The target was a 14.7 kDa ribonuclease H-like protein from the bacterial candidate phyla.

Target sequence: MRFKILEVFTDGGARGNPGPAAIGVFVMGDSKELEKKAMCIGEATNNVAEYSAFLESIKLIKDFECGKIVFKLDSELVVRQINGQYKVKNEKIRPLFAQVVENLSMINVPYEVVHIRREENKVADSLVNQALDQGLNS

Starting 65-residue minibinder: MSREEKIRVLRQILAQAKDPDIRLVISMSVHYVANGGELDAILAKHPKKLGDRVLRMFKEQAGRQ

Backbone model:
């Protein structure tokens, strides 16, 4: 099945900084829900979780055929670093950054990486909280 | 040279590169060009030795097209 546009929402967060962390990925294709993924990633900072969510989303979209991809992140820092506006100096972030840009380089269709407001990212945020709640309760 | 041709050449040199620092510069270049950026602009944001190395690789590969 081929979609005109995939919209890919990501969020990552930790309870503590660092603390128990999780990611959420929400994929829409032509305004229809295609995929929701929620996953704990162990102990991490909020920024590590944000990068981990984005990386997972780039891997996940390989399962879909589409004409264009719009990645939507509520972390302005991650978006600015990906666009080459800020250097990545943190030793824990640098390997994630490298993985992200390498995976982005393999995308064969037009794509954008855009910053969105937190209020526009409620589904991905809910997935993060679901993963953290399940991990804390199990 | 079209954006698509630049991306194709960048991917070819990425496949040949083994140095992690060089691979990172090439990968960033693919991303930047794919989003409408100029190759020389993104190469200039890296240490001169790395940017110059990638530019040389790019020109050599492009000449084989």
């Amino acid at each position: 099945m081929r979609f005109k546009i995939l919209e890919v929402f990501t969020d990552g967060g930790a309870r503590g900084n660092p603390g128990p962390a999780a990611i959420g990925v929400f994929v829409m294709g032509d305004s229809k829900e295609l995929e929701k993924k929620a996953m704990c990633i162990g102990e991490a900072t909020n920024n590590v979780a944000e990068y981990s969510a984005f990386l997972e989303s780039i891997k996940l979209i390989k399962d879909f055929e589409c004409g264009k991809i719009v990645f939507k992140l509520d972390s302005e820092l991650v978006v600015r670093q990906i666009n080459g506006q800020y250097k990545v100096k943190n030793e824990k972030i640098r390997p994630l950054f490298a993985q992200v840009v390498e995976n982005l380089s393999m995308i064969n269709v037009p794509y954008e990486v855009v910053h969105i407001r937190r209020e526009e990212n409620k589904v991905a945020d809910s997935l993060v909280n679901q993963a953290l709640d399940q991990g804390l309760n199990s | 040279m079209s954006r698509e041709e630049k991306i194709r050449v960048l991917r070819q040199i990425l496949a040949q590169a083994k140095d992690p620092d060089i691979r990172l510069v090439i990968s960033m270049s693919v991303h930047y060009v794919a989003n409408g950026g100029e190759l020389d602009a993104i190469l200039a944001k890296h240490p001169k030795k790395l940017g110059d190395r990638v530019l040389r690789m790019f020109k050599e590969q492009a000449g084989r097209q």

The site lay along a target helix spanning F97 to M106, the following loop at I107 and N108, and a strand carrying Y111 and E112, with I82, N83 and G84 alongside. All structures and effects described here came from computation, and none was measured in an experiment.

The starting binder met the target mainly through helix 2. Its R23 formed a salt bridge with target E102, while L24, S27, M28 and V30 lay against the target helix and H31 reached target I82, L104 and Y111. From helix 1, R11 hydrogen-bonded to target N108 and the backbone of S105 and I107. From helix 3, K45 bonded to the backbone of target G84.

Step 1 combined R11E and S27H, and predicted binding fell sharply. The variant could not be placed reliably on the target, so any explanation is an inference. Glutamate cannot donate the hydrogen bonds that arginine offered the target loop, and histidine may have been too bulky where serine sat against target V101.

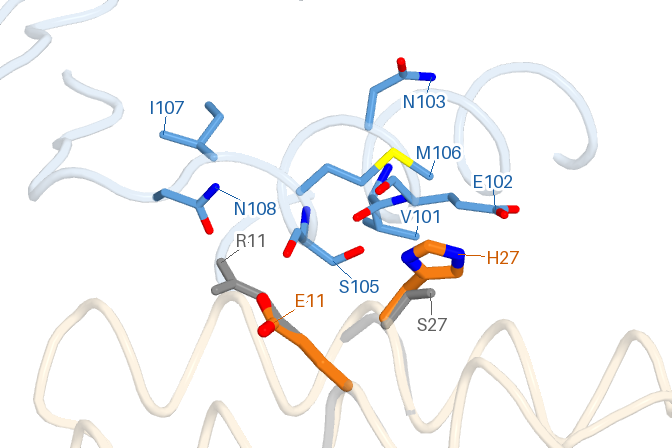
R11E and S27H laid onto the earlier pose near target V101, S105 and N108, with old side chains gray, new ones orange and target residues blue. The close-ups each come from a single predicted structure, whose polar contacts are dashed; some don't hold up in repeat predictions, and the text doesn't count them.

Step 2 made the replacement A34V in helix 2, which reduced predicted binding. Valine rested against target Y111, which alanine had only grazed, but binder H31 lost its contact with target L104 and binder K45 lost its bond to target G84. The branched side chain may have gained its own contact at the expense of the fit nearby.

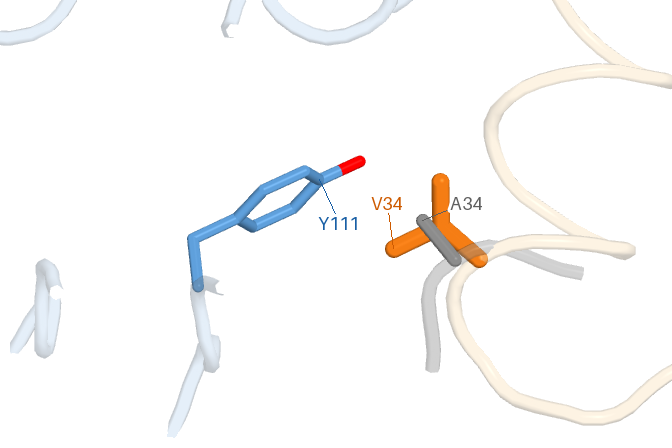
A34V beside target Y111.

With R23L and A34F in step 3, computed binding went down. Leucine exchanged the salt bridge to target E102 for contact with A98, and phenylalanine lay against target N108, V109 and P110. The binder shifted and picked up contacts, including a salt bridge from its D21 to target K87. However, its L24 and M28 came away from target A98 and F97 respectively, and its H31 no longer bonded to target I82. The new contacts apparently did not make up for the old.

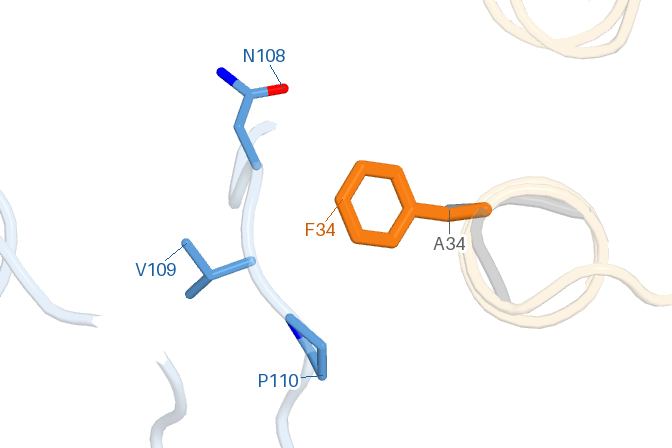
A34F near target N108, V109 and P110, with the old binder laid onto the new pose.

Step 4 introduced V30I and N35Q, and predicted binding improved. Isoleucine kept valine's contact with target S105. Asparagine had only brushed target Y111 and E112, whereas glutamine, one methylene longer, hydrogen-bonded to the Y111 backbone. That reach offered a plausible explanation, although this step did not separate the two replacements. Both entered the baseline.

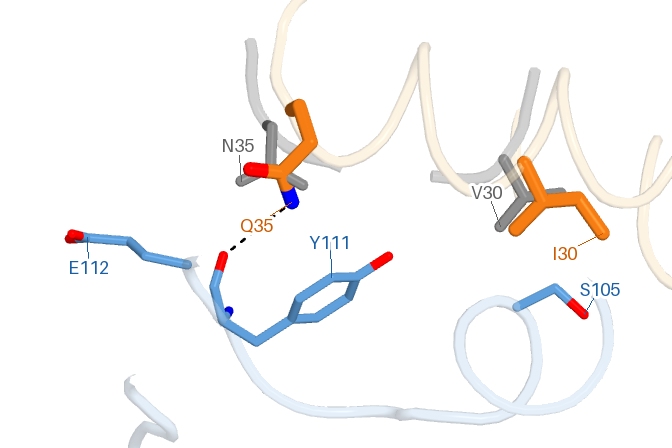
V30I and N35Q with target S105, Y111 and E112.

In step 5, V33I raised computed binding and was also carried forward. Neither side chain at this helix 2 position touched the target consistently, so the contacts did not explain the gain. Isoleucine generally suits a helix better than valine and may have steadied the binder itself.

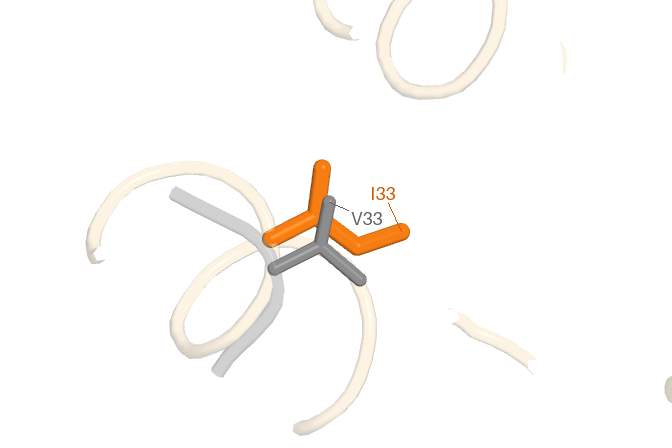
V33I, with no target residue close enough to be drawn.

Step 6 tested H31W, and predicted binding was greatly reduced. Histidine had hydrogen-bonded to both the backbone of target I82 and target Y111, while the tryptophan variant had no dependable placement. The larger indole, with only one ring nitrogen, probably could neither fit the same space nor bridge the same partners.

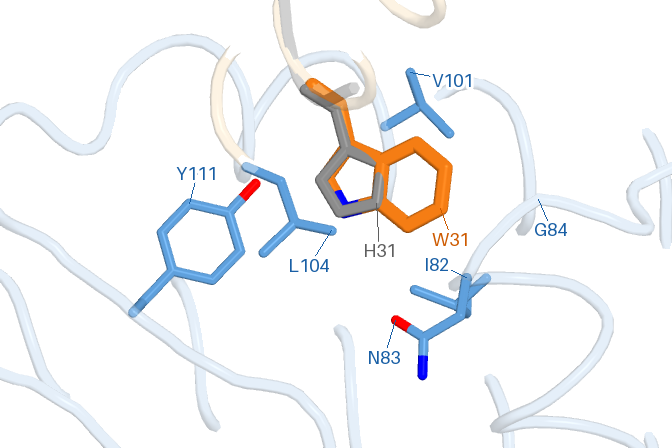
H31W among target I82, V101, L104 and Y111.

Step 7 paired R11S with S27N, and computed binding dropped steeply. Arginine had lain against target M106 while bonding to S105, I107 and N108, and the short serine kept none of this. Asparagine at binder position 27 touched more of the target helix than before and gained a hydrogen bond to target S105. Losing the loop contacts was a likely cause, but crowding by asparagine could not be excluded.

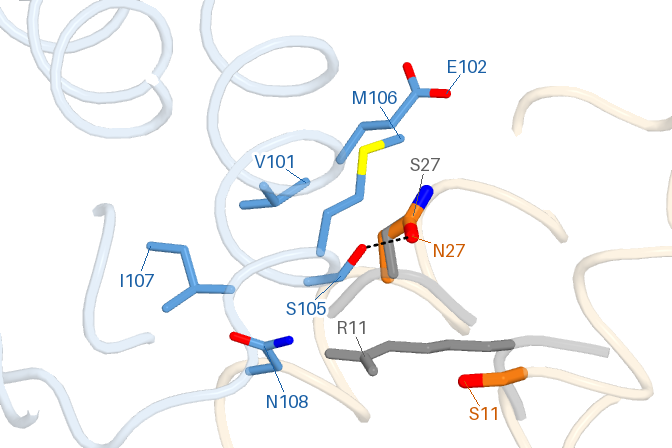
R11S and S27N with target V101, E102 and S105 to N108.

Y32Q and A34G, in step 8, lowered predicted binding. Glutamine only skimmed target N83 and G84, much as tyrosine had skimmed N83. Binder A34 by now sat against target Y111, and glycine removed that contact. Glycine also tends to loosen helices, which may have added to the cost.

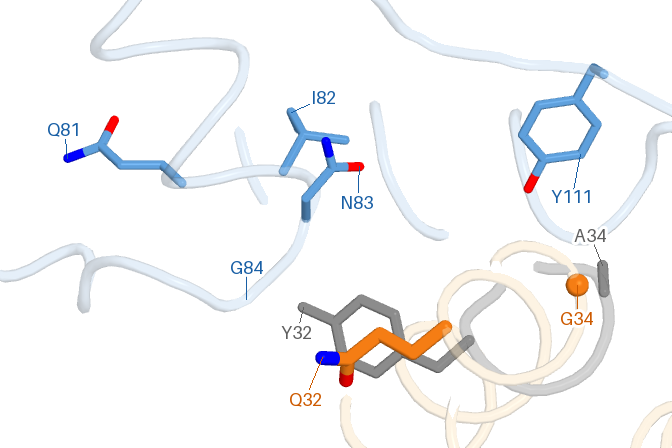
Y32Q and A34G near target N83, G84 and Y111.

Step 9 tried R11Q, which left predicted binding essentially unchanged. Glutamine retained hydrogen bonds to target N108 and the S105 backbone, though it gave up the contacts with M106 and I107. This suggested that a fairly long hydrogen-bond donor mattered more here than a positive charge. The baseline kept arginine.

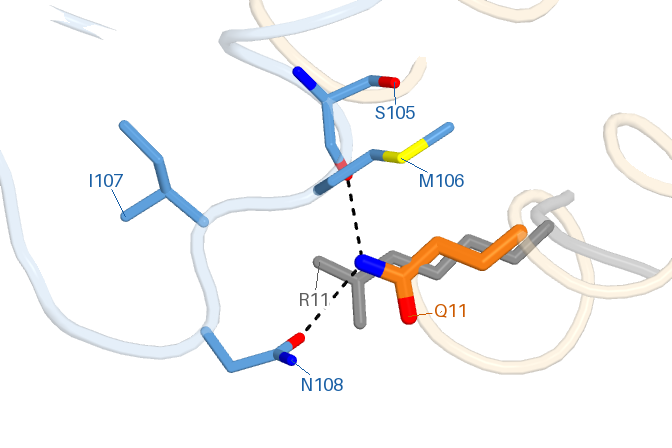
R11Q beside target S105, M106, I107 and N108.

Step 10 brought together A34F and Q35R, with a large reduction in predicted binding. Phenylalanine spread across target V109, P110 and Y111. Arginine bonded to target N83 in place of glutamine's bond to the Y111 backbone, and binder H31 lost contact with target L104. Bulk at position 34 had again accompanied a loss, though the missing backbone bond could also have been responsible.

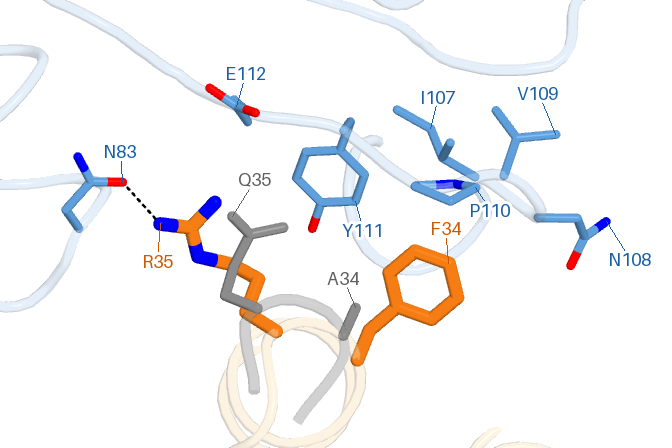
A34F and Q35R with target N83, V109, P110 and Y111.

After R11L and K45T in step 11, computed binding was far lower. Leucine still touched target M106, but its hydrocarbon side chain could make none of arginine's hydrogen bonds. Threonine had no lasting target contact, where lysine had been only marginally touching target G84. Position 11 therefore seemed the likelier source of the loss, although it was not isolated.

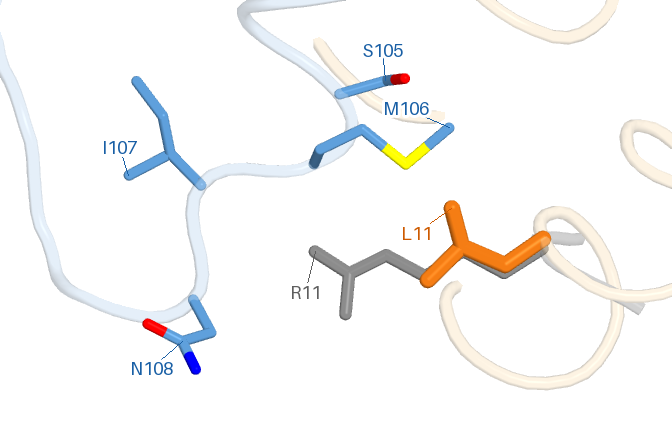
R11L beside target S105, M106, I107 and N108.

Step 12, Q35N, restored the starting residue and reduced predicted binding. The shorter amide lost the bond to the backbone of target Y111, and binder H31 again parted from target L104. Because I30 and I33 stayed in the binder, this reversal showed that glutamine contributed in its own right, probably through its length.

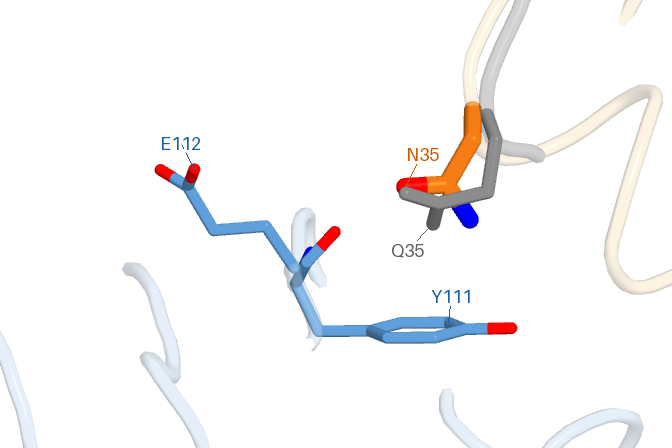
Q35N next to target Y111 and E112.

In step 13, M28L and Y32F were made together, and computed binding went up. Leucine covered target F97 and V101 as methionine had, keeping a nonpolar side chain on a nonpolar patch. Phenylalanine settled against target N83 and G84, where tyrosine had made only a glancing contact with N83. Either leucine's lower flexibility or a closer fit of the ring without its hydroxyl could have helped. Both joined the baseline.

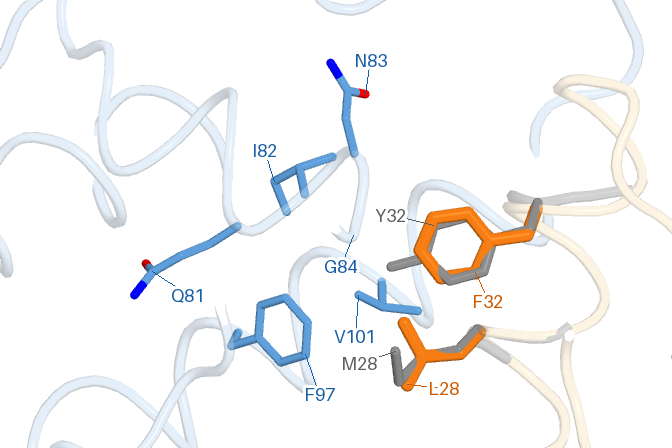
M28L and Y32F with target N83, G84, F97 and V101.

Step 14 combined H31N and Q35L, and predicted binding declined. The binder took a different pose, with asparagine bonding to the backbone of target Y111 and leucine lying against target P110. Histidine's link to target I82 was gone, as was glutamine's hydrogen bond. The original polar pair may have helped set the position of helix 2.

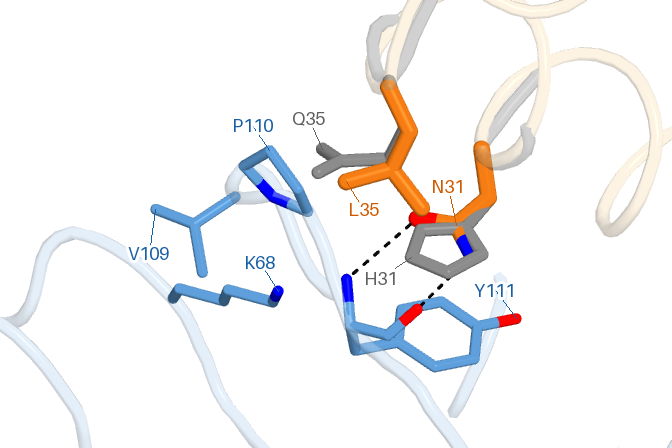
H31N and Q35L near target V109, P110 and Y111, with the old binder laid onto the new pose.

R23L and S27K, in step 15, sent computed binding down sharply. No trustworthy pose emerged to show the new contacts. Leucine could not preserve the salt bridge to target E102, and lysine put a long, charged side chain where serine had fitted against nonpolar target V101. Either change, or both, may have been responsible.

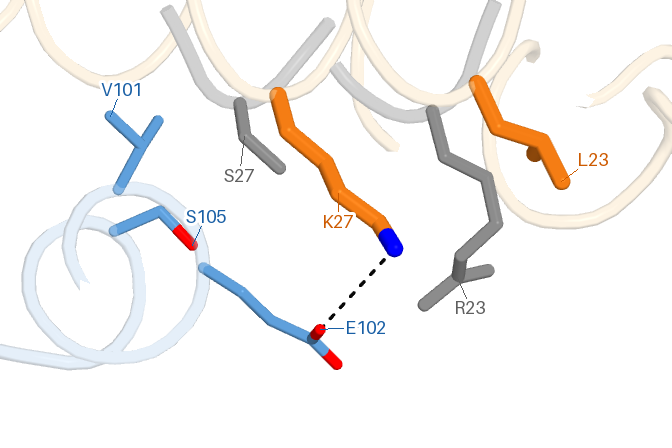
R23L and S27K with target V101, E102 and S105.

Step 16 tested F32M, and predicted binding stayed about level. Methionine held the contact with target N83 but not G84, while contact with target F97 passed from binder L28 to L24. An aromatic ring thus appeared dispensable at this position. Phenylalanine remained in the baseline.

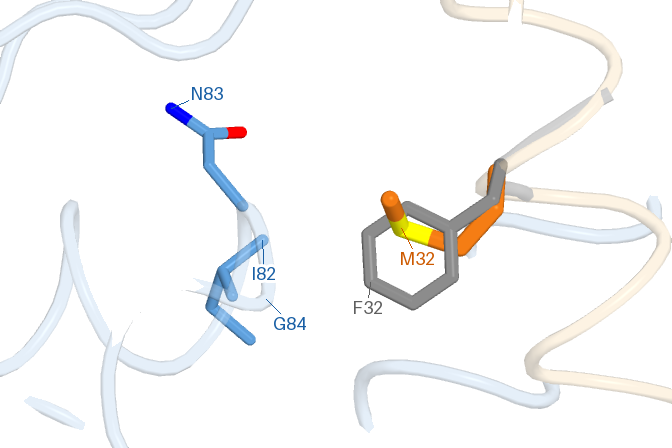
F32M beside target I82, N83 and G84.

Step 17 paired R11I with K45M and strongly reduced predicted binding. The variant's position on the target was uncertain. Binder K45 had no persistent target contact in the baseline, whereas R11 still made hydrogen bonds that isoleucine could not supply, so their loss was the more plausible cause.

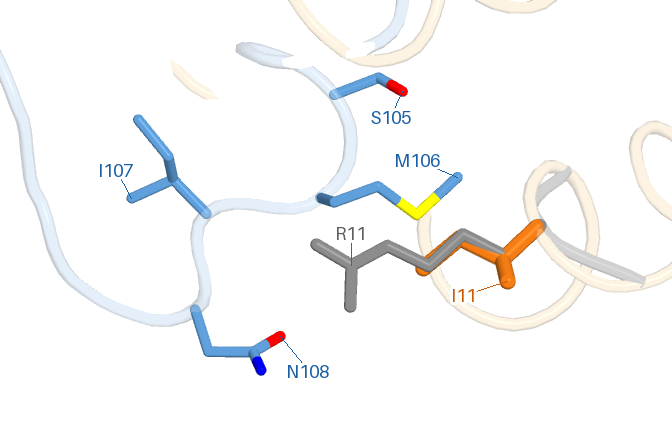
R11I laid onto the earlier pose near target S105, M106, I107 and N108.

The best design was the baseline from step 13, carrying M28L, V30I, Y32F, V33I and N35Q. Its predicted binding was greatly improved over the start, and its interface was modelled with confidence.

Final sequence: MSREEKIRVLRQILAQAKDPDIRLVISLSIHFIAQGGELDAILAKHPKKLGDRVLRMFKEQAGRQ

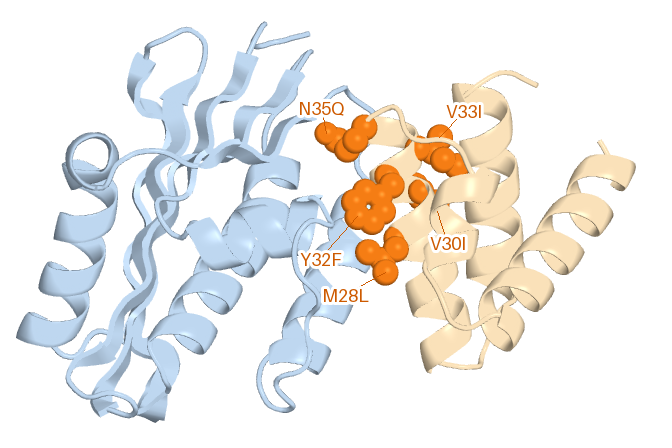
The final complex, with the target pale blue, the binder pale orange and side chains that differ from the start as orange spheres.

Against this target, the predictions favored a binder helix with nonpolar contacts flanked by well-placed hydrogen bonds. The polar positions called for a long donor at 11, arginine or glutamine, for target S105 and N108; histidine at 31 to bridge target I82 and Y111; and glutamine at 35 to reach the target Y111 backbone. Binder L24, L28 and I30 covered the target helix, phenylalanine or methionine at 32 suited target N83, and isoleucine was preferred to valine at 33 despite having no steady target contact.

The predictions also favored keeping binder R23 opposite target E102 and the small S27 against target V101, though both were only ever changed alongside other residues. Alanine fared best at binder position 34. The choices to avoid were short, acidic or nonpolar residues at 11 (each tried only in a pair), tryptophan at 31, a shorter amide at 35, and added bulk at 27 or 34, even where that bulk created new contacts.